Sequential Substitution in a Minibinder Directed at an Inovirus Gp2 Family Protein

Target, an Inovirus Gp2 family protein from Gammaproteobacteria (possibly one domain of it): MTFYQTIYGDHILSYYERIIFTLRAASNNYPRTLVLRVDLHDPAIIDSGDTVTCFHNYHAGVMNRFINSLSAKLTAHQQRTAQSGKRVYPNTLRYAWVREFSQTGKRHFHVLLLFNKDAFFHLGDYDIENSTLRTMITTAWCTALGEPPELGQHWVHYPDNGKYILHKQDVDQNMYPDDLMERIHYMTKVKSKSFHDGYRNFGCSRM

Starting binder, a minibinder of 74 residues: MTPAERLLALYAEFKGAEPGSPVSKRIMYRLLPAFLQVRDDGQPIDAEAYEEILQAILEELRRMDAADDDDDDR

In silico complex, binder last:
């Protein structure tokens, strides 16, 4: 395998491998897994014309901060549920993300977030007074950016039909929704990524 | 069927589909996870067949990437 083949060929297949591994890890632990597509954007994007400035250095380490903030919010939510006397289902946050750049150089992140469907069923409404899944995800991004939660809906996009349910019996037979597989293929595209700038193009949970 | 037998059956379907077609793509979505299962579980499979399937997967992924217009994430 040549150096170029290793970078691009293995990169595409290795992203596929890591994402599928992450989906299987969730399915091995839960009878049903909720998969959510979330698109995360930098707040410094100014749409005043054809030129957009991206502040990469301002947001170094942002995905680690996002995941850590979201994990903390999910834990706090489940602790409140337990304290209210309701049953709490186990949930380990699992994820895969890619950093991408548009043709104009705009940075954004495509994220798959995986949940035990028994613990977290749906997004819900954005409501700072409640800990709906949408609110926790959106405010976790705001926290990662160091921005107020009131502005978070400008930077977090939840695509239409971006929700998938995996059943363990299907995953055990290597059956995934076609639309999810198409999304995963999209996430593995090499040409939308930037290399050699010192930042990662891909990250996923280890287990 | 064993995972290896399922992989070989999927590969036969894949070879019967027109390369780069929507049908080929849909079979690929089953073929790739099945290949990864066989590899990760250490299932016995003919080494020549294994390499042939791997190369076919890589070629189809390249075809799918080449067929796409420039990515528009907006």
């Amino acid at each position: 395998m040549t150096f170029y083949q290793t970078i691009y060929g293995d990169h595409i297949l290795s992203y596929y491998e890591r994402i599928i591994f992450t989906l299987r890890a969730a399915s091995n632990n839960y009878p049903r897994t909720l998969v959510l597509r979330v698109d995360l954007h930098d707040p410094a994007i100014i749409d005043s014309g054809d030129t957009v400035t991206c502040f990469h250095n301002y947001h170094a380490g942002v995905m680690n901060r996002f995941i850590n903030s979201l994990s903390a919010k999910l834990t706090a939510h489940q602790q409140r549920t337990a304290q209210s006397g309701k049953r709490v289902y186990p949930n380990t946050l699992r994820y895969a993300w890619v950093r991408e750049f548009s043709q104009t150089g705009k940075r954004h992140f495509h994220v798959l977030l995986l949940f035990n469907k028994d613990a977290f069923f749906h997004l819900g409404d954005y409501d700072i007074e409640n800990s709906t899944l949408r609110t926790m995800i959106t405010t976790a991004w705001c926290t990662a950016l160091g921005e107020p939660p009131e502005l978070g809906q400008h930077w977090v996009h939840y695509p239409d039909n971006g929700k998938y349910i995996l059943h363990k019996q299907d995953v055990d037979q290597n059956m995934y929704p076609d639309d999810l597989m198409e999304r995963i293929h999209y996430m593995t595209k090499v040409k939308s990524k930037s290399f050699h700038d010192g930042y990662r193009n891909f990250g996923c949970s280890r287990m | 069927m064993t995972p290896a037998e399922r992989l070989l059956a999927l590969y036969a379907e894949f070879k019967g589909a027109e390369p780069g077609s929507p049908v080929s793509k849909r079979i690929m979505y089953r073929l790739l996870p099945a290949f990864l299962q066989v590899r990760d579980d250490g299932q016995p499979i003919d080494a020549e067949a294994y390499e042939e399937i791997l190369q076919a997967i890589l070629e189809e992924l390249r075809r799918m990437d080449a067929a796409d217009d420039d990515d528009d994430d907006r």

The site on the target was formed by two helical stretches, Leu13 to Arg24 and Gln173 to Tyr186, together with strand residues Tyr4, Gln5 and His11 and the loops around Thr6 to Tyr8, Asn174 to Tyr176 and Lys189. It combined greasy and aromatic surface (Leu13, Tyr16, Ile20, Met181) with acidic residues (Glu17, Asp178, Glu182) and basic ones (Arg24, Arg183, Lys189).

The starting binder met this surface with its second and third helices. On helix 2, Tyr29 lay against target Asp178, Met181 and Glu182, Leu32 against Tyr16, Pro33 against Asn174, Tyr176 and Met181, and Leu36 against Glu17 and Ile20. Arg30 and Arg39 formed salt bridges with target Asp178 and Glu17, and Gln37 hydrogen-bonded to Asn174. On helix 3, Leu61 met target Tyr16, while Met64 and Asp65 met His185.

All structures and binding outcomes described here were computed from modelled complexes; none was measured. Each mutant was compared with the template, meaning the best-ranked design up to that point.

1. The first mutant carried L61A/R62F on helix 3. In the template, Leu61 packed against target Tyr16, whereas Arg62 had no lasting contact. Once L61A/R62F was introduced, the interaction between binder and target was predicted to weaken, and the template was kept. Ala61 only grazed target Ile12 and His185, while Phe62 gained a contact with Gln5. The smaller alanine side chain probably gave up greasy contact that the new phenylalanine did not replace.

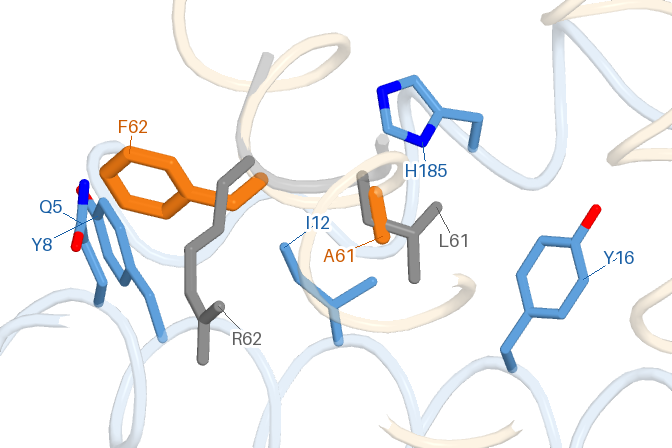
Close-up of L61A/R62F with target residues Gln5, Tyr8, Ile12, Tyr16 and His185; the old side chains are gray, the new ones orange and the target's residues blue. In every panel, a dashed line is a polar contact in that particular model; a bond that most other predictions lack is treated as absent in the text.

2. The second mutant carried D41E/E60G, at the end of helix 2 and on helix 3. Neither Asp41 nor Glu60 touched the target in the template. The binder bearing D41E/E60G was predicted to engage the target more tightly than the template did, and both substitutions were carried forward. The new residues made no contact either. The modelled pose shifted, however, so that Leu32 also reached target Ile20, Leu61 met Tyr4 and Met64 met Glu182, while Gln37 packed less against Asn174. Why these two substitutions should move the binder is not explained by the contacts.

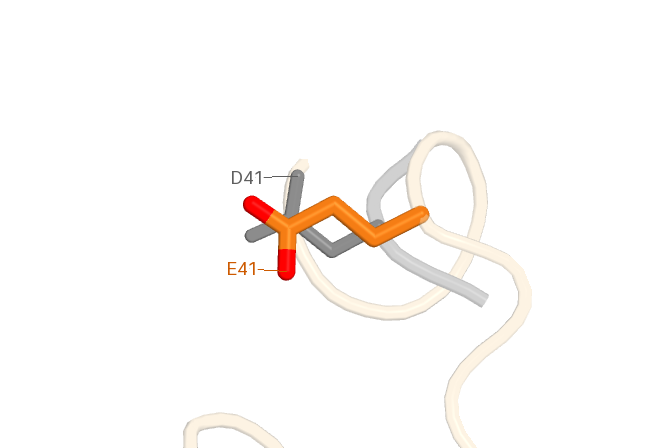
Close-up of D41E, with no target residue close enough to be drawn.

3. The next mutant combined K25L on helix 2 with L58Q on helix 3. Lys25 had brushed target Glu182, and Leu58 had packed on Tyr4. As long as K25L/L58Q was included, the binder was expected to underperform the template by a wide margin, and the template stood. The model gave no dependable placement, so new contacts could not be read. Both changes plausibly suited their surroundings less well: one removed a positive charge near an acid, the other put a polar group against an aromatic ring.

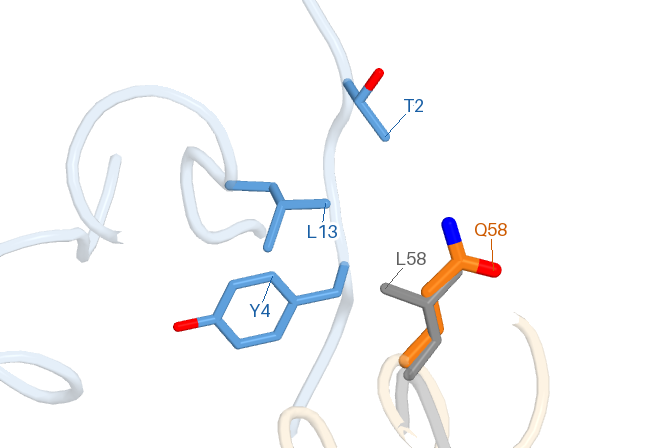
Close-up of L58Q, laid onto the earlier design's pose, with target residues Thr2, Tyr4 and Leu13.

4. The fourth mutant carried Y29V/R62Q. Tyr29 had packed on target Asp178, Met181 and Glu182, and Arg62 had lightly met Gln5 and Thr6. For the Y29V/R62Q variant, the predicted strength of binding shrank greatly, and the template was retained. No reliable pose was obtained. Valine is much smaller than tyrosine and lacks its ring, which may have left the surface around Met181 poorly covered, although the contribution of R62Q could not be separated.

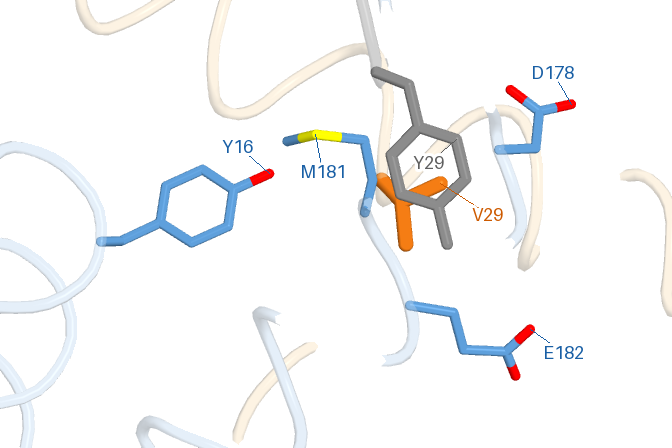
Close-up of Y29V with target residues Tyr16, Asp178, Met181 and Glu182.

5. The substitutions K25Q/R74E were then tested. Lys25 had only a faint contact with target Glu182, and Arg74, at the C-terminal end, a faint one with Arg37. With K25Q/R74E in place, the target was predicted to be engaged worse than by the template, which was kept. Neither new residue held a contact. The pose moved: Asp68 gained target Lys189, but Leu32 lost Ile20, Ala34 lost Asn174 and Leu61 lost Tyr4. Loss of the lysine's charge near Glu182 may have contributed.

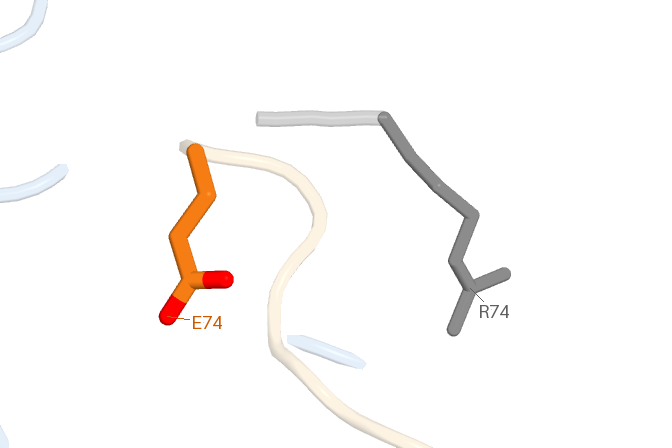
Close-up of R74E, with the old binder laid onto the new pose and no target residue close enough to be drawn.

6. The sixth mutant carried Q37M on helix 2 and D65N on helix 3. Gln37 had hydrogen-bonded to target Asn174, and Asp65 had lain at the edge of Tyr8. Once Q37M/D65N was introduced, the interaction was predicted to weaken, and the template was unchanged. Met37 still packed on target Asn174 but without the hydrogen bond, Asn65 touched nothing steadily, and Met64 lost Glu182 as the pose shifted. Methionine's side chain is less able to satisfy a polar asparagine, a likely part of the cost.

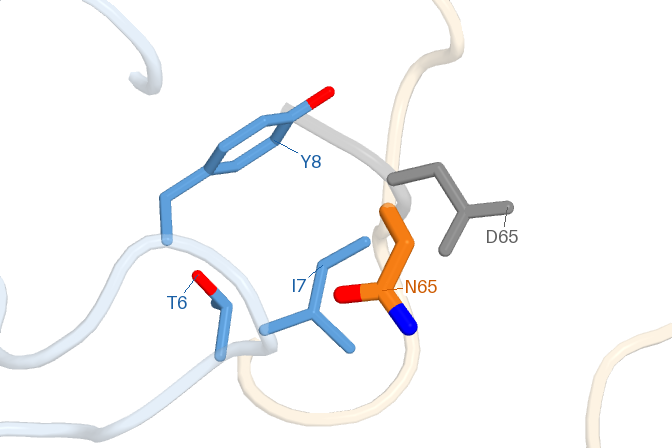
Close-up of D65N with target residues Thr6, Ile7 and Tyr8.

7. The next pair, R26N/L32W, lay wholly on helix 2. Arg26 had packed on target Asp178, and Leu32 on Tyr16 and Ile20. The binder bearing R26N/L32W was predicted to engage the target far less tightly than the template did, and neither substitution was adopted. No trustworthy pose emerged. Tryptophan is considerably bulkier than leucine and may not have fitted between Tyr16 and Ile20, while asparagine lacks the positive charge that suits Asp178.

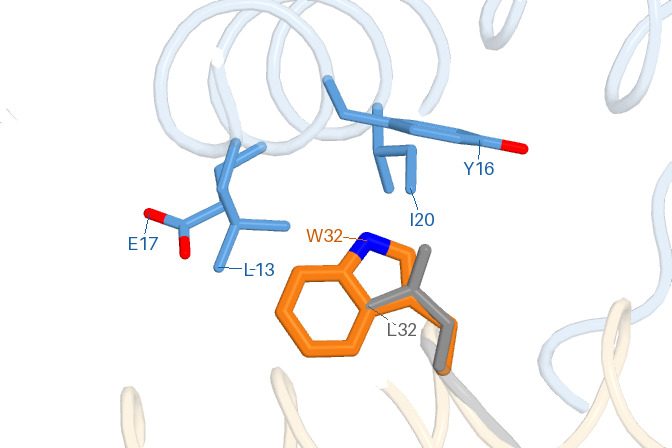
Close-up of L32W, laid onto the earlier design's pose, with target residues Leu13, Tyr16, Glu17 and Ile20.

8. The eighth mutant carried A34G/A66L. Ala34 had packed on target Asn174, and Ala66 had made no lasting contact. As long as A34G/A66L was included, the binder was predicted to track the template closely, and the template was not replaced. Leu66 gained target Tyr8, His11, His185 and Tyr186, and Asp65 formed a hydrogen bond to Tyr8. Against this, Gly34 made only slight contact with Asn174 and Met64 lost Glu182. The gains and losses may simply have balanced.

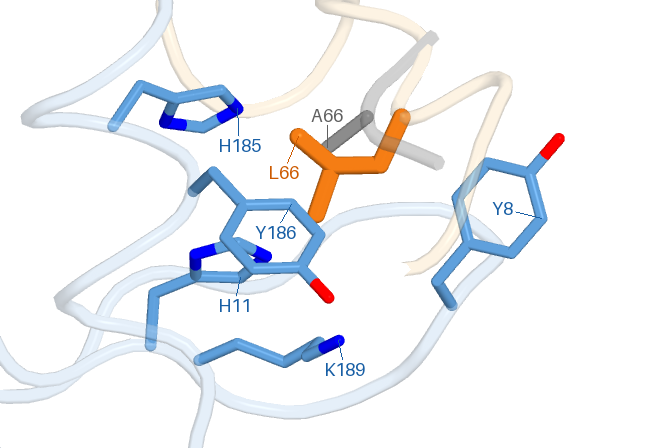
Close-up of A66L with target residues Tyr8, His11, His185, Tyr186 and Lys189.

9. In the ninth mutant, Y29F was paired with D68M. Tyr29 had packed on target Asp178, Met181 and Glu182, and Asp68 had no steady partner. For the Y29F/D68M variant, the predicted strength of binding grew, and both substitutions entered the template. Phe29 kept all three contacts, Met68 lightly touched target Glu182, and Lys25 now formed a salt bridge with that same glutamate. Removing the acidic Asp68 from the neighborhood of Glu182 may have helped, though the two substitutions were not tested apart.

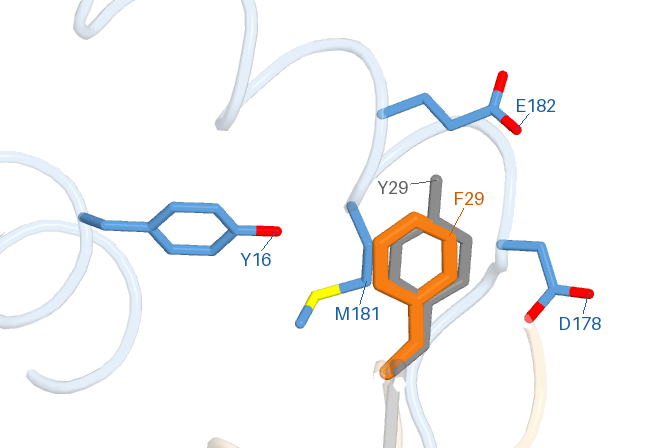
Close-up of Y29F with target residues Tyr16, Asp178, Met181 and Glu182.

10. The substitutions A34Q/D72L followed. Ala34 had packed on target Asn174, and Asp72 had slightly touched His110. With A34Q/D72L in place, the target was predicted to be engaged worse than by the template, which remained. Gln34 formed a hydrogen bond to target Asn174, but Leu72 lost its contact. In the shifted pose Asp65 gained His11 and Met68 gained Lys189, while Met64 lost Glu182. These mixed changes did not clearly account for the decline.

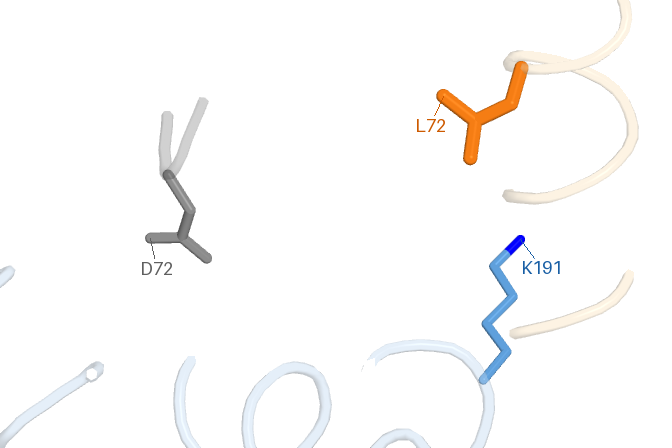
Close-up of D72L, with the old binder laid onto the new pose and target residue Lys191.

11. The eleventh mutant carried F29I/L61V. Phe29 had packed on target Asp178, Met181 and Glu182, and Leu61 on Tyr4. Once F29I/L61V was introduced, the interaction was predicted to weaken severely, and the template was retained. The model did not settle on a usable pose. Both side chains had become smaller, and position 29 had lost its aromatic ring, so reduced greasy coverage was a plausible cause.

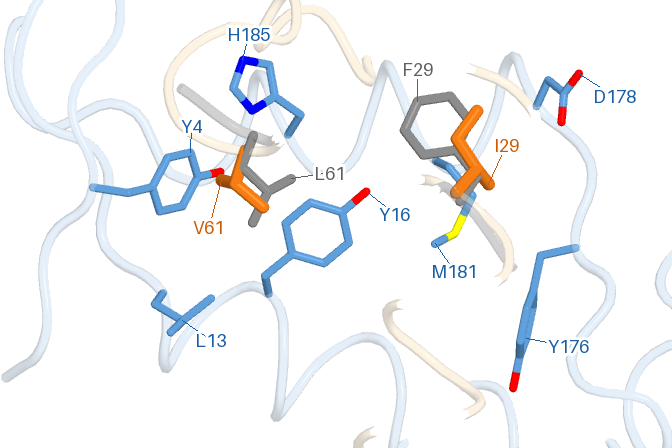
Close-up of F29I/L61V, laid onto the earlier design's pose, with target residues Tyr4, Leu13, Tyr16, Tyr176, Asp178, Met181 and His185.

12. Position 29 was varied again in F29L/D72Y. Phe29 held the same three target contacts, and Asp72 again only skimmed His110. The binder bearing F29L/D72Y was predicted to engage the target far less tightly than the template did, and it was set aside. The placement was too uncertain for contacts to be assigned. Leucine is greasy but not aromatic, which may have mattered here, although D72Y could also have contributed.

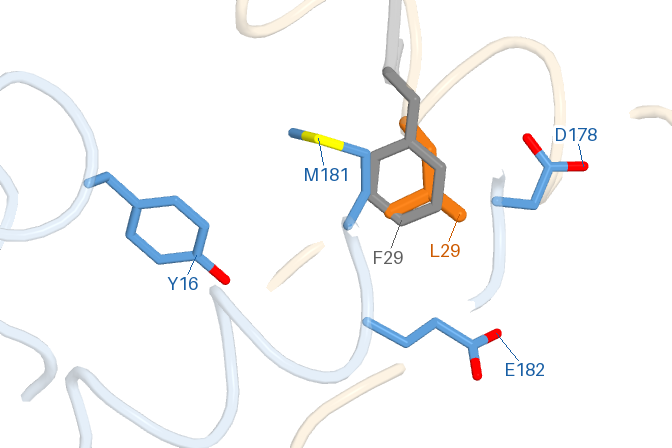
Close-up of F29L with target residues Tyr16, Asp178, Met181 and Glu182.

13. The next mutant carried P33V/R62E. Pro33 had packed on target Asn174, Tyr176 and Met181, with its backbone hydrogen-bonded to Arg24; Arg62 had packed on Gln5. As long as P33V/R62E was included, the binder was expected to underperform the template by a large margin, and the template stood. Val33 kept the three packing contacts but not the backbone hydrogen bond, and Glu62 moved to target Thr6. Leu61 gained His185, yet Phe29 lost Asp178, Leu32 lost Ile20 and Ala34 lost Asn174. This loosening along helix 2 probably outweighed the gain.

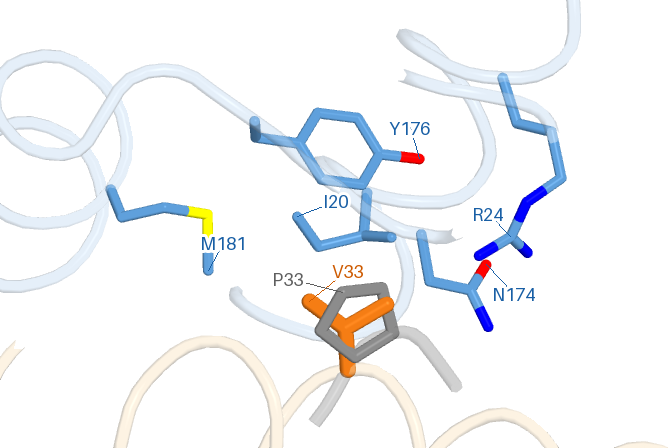
Close-up of P33V with target residues Ile20, Arg24, Asn174, Tyr176 and Met181.

14. The mutant R26N/R39E altered two arginines of helix 2. Arg26 had packed on target Asp178, and Arg39 had formed a salt bridge with Glu17. For the R26N/R39E variant, the predicted strength of binding shrank greatly, and the template was kept. No confident arrangement could be modelled. Glutamate at position 39 would have placed a negative charge near the negative Glu17, a likely source of repulsion.

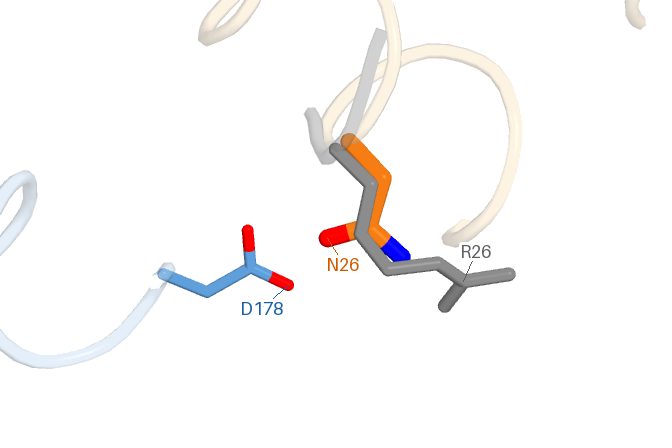
Close-up of R26N, laid onto the earlier design's pose, with target residue Asp178.

15. On helix 3, L58K/D69S was tested. Leu58 had packed on target Leu13, and Asp69 on Tyr186. With L58K/D69S in place, the target was predicted to be engaged worse than by the template, and no change was adopted. Lys58 still met target Leu13 and added a salt bridge with Asp10, and Leu61 gained Ile12, Leu13 and Tyr16. Ser69 held nothing, however, and in the shifted pose Arg26 and Phe29 lost Asp178 and Leu32 lost Ile20. The new salt bridge apparently did not repay those losses.

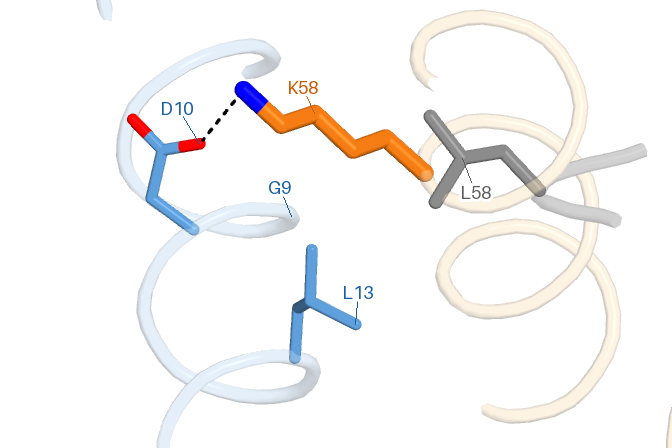
Close-up of L58K with target residues Gly9, Asp10 and Leu13.

16. The sixteenth mutant carried R62K/M64L. Arg62 had packed on target Gln5, and Met64 on Glu182 and His185. Once R62K/M64L was introduced, the interaction was predicted to persist essentially unaltered, and the template was left as it was. Lys62 made only light contact with target Gln5 and Thr6, and Leu64 kept His185 but not Glu182. Both substitutions preserved the general character of the side chain, charged in one case and greasy in the other, which may explain the small effect.

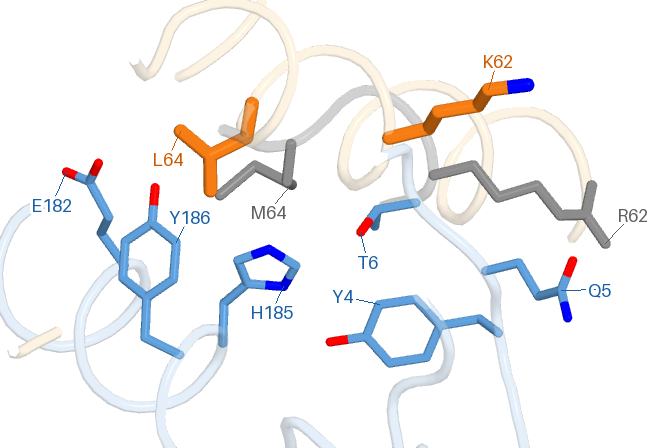
Close-up of R62K/M64L with target residues Tyr4, Gln5, Thr6, Glu182, His185 and Tyr186.

17. The pair L32Y/D72R was examined next. Leu32 had packed on target Tyr16 and Ile20, and Asp72 had weakly met His110. The binder bearing L32Y/D72R was predicted to engage the target far less tightly than the template did, and it was not carried forward. Tyr32 kept target Tyr16 but lost Ile20, and Arg72 had no steady contact. The pose shifted: Leu58 gained Tyr8 and Leu61 gained His185, but Pro33 lost Met181, Met64 lost Glu182, and Asp65 came near the like-charged Asp10. The larger, more polar tyrosine may have suited the space beside Ile20 poorly.

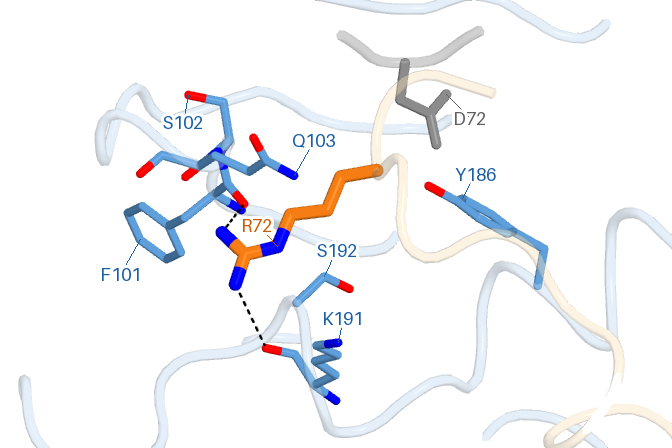
Close-up of D72R, with the old binder laid onto the new pose and target residues Phe101, Ser102, Gln103, Tyr186, Lys191 and Ser192.

18. The mutant R6Q/D71K joined a substitution on helix 1 to one on helix 3. Neither Arg6 nor Asp71 had a steady target contact in the template. As long as R6Q/D71K was included, the binder was predicted to outbind the template, and both substitutions were adopted. The Gln6 side chain hydrogen-bonded to target Asn174 and to the backbone of Gln173, Lys71 formed a salt bridge with Glu182, and Arg30 also gained a hydrogen bond to the Gln173 backbone. Replacing an acid with a base near Glu182 was probably favorable, though the share due to each substitution remained unresolved.

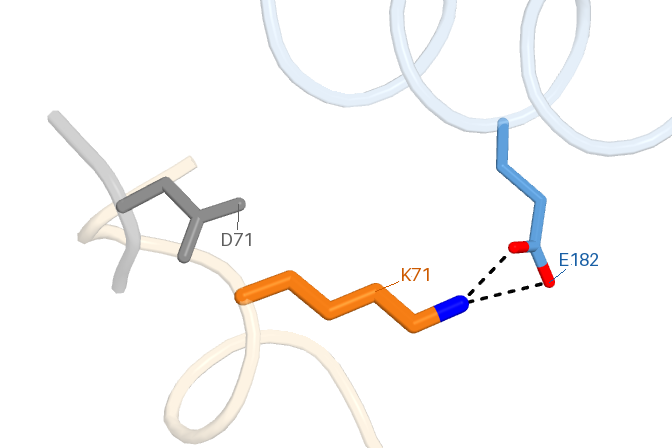
Close-up of D71K, with the old binder laid onto the new pose and target residue Glu182.

This last mutant was the best design overall. It differed from the starting binder by R6Q, Y29F, D41E, E60G, D68M and D71K, was predicted to bind far better, and had a confidently modelled interface.

Final binder: MTPAEQLLALYAEFKGAEPGSPVSKRIMFRLLPAFLQVRDEGQPIDAEAYEEILQAILEGLRRMDAAMDDKDDR

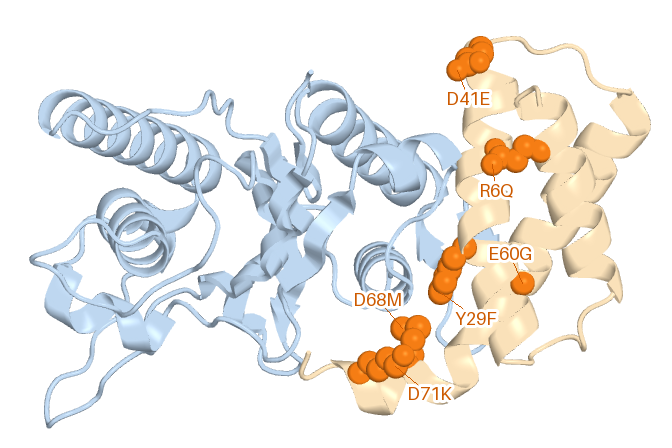
The whole final complex, with the target pale blue, the binder pale orange and the side chains that differ from the start shown as orange spheres.

What the target wants from a binder

The predictions favored a greasy core on helix 2. Position 29 called for an aromatic side chain against target Asp178, Met181 and Glu182: tyrosine and phenylalanine served, whereas every mutant with valine, isoleucine or leucine there fell far behind. Leucine was preferred at position 32, beside target Tyr16 and Ile20, since both mutants with a larger ring did much worse. Pro33 and, on helix 3, Leu61 also appeared best left alone. All of these substitutions were tested in pairs, so the lessons rest on repeated patterns rather than isolated effects.

Around this core, charge mattered. The target's acidic residues favored basic partners: Arg39 for Glu17, Arg26 near Asp178, and Lys25 and Lys71 for Glu182. Mutants that removed the charge at positions 25, 26 or 39 were all predicted to be worse, although never tested singly. Near target Lys189 the preference reversed, and Asp72 formed a salt bridge with it in the final model; the three mutants that replaced Asp72 all declined, again with other changes present. Polar side chains suited target Asn174, where Gln6 and Gln37 hydrogen-bonded.

Some positions seemed more tolerant. Gly34 with Leu66, and Lys62 with Leu64, left the prediction about level. The benefit of D41E/E60G had no visible basis in contacts. The predictions therefore advised against shrinking or over-enlarging the greasy core, placing acids beside Glu17 or Glu182, and counting a new contact as a gain before checking what the rest of the interface had lost.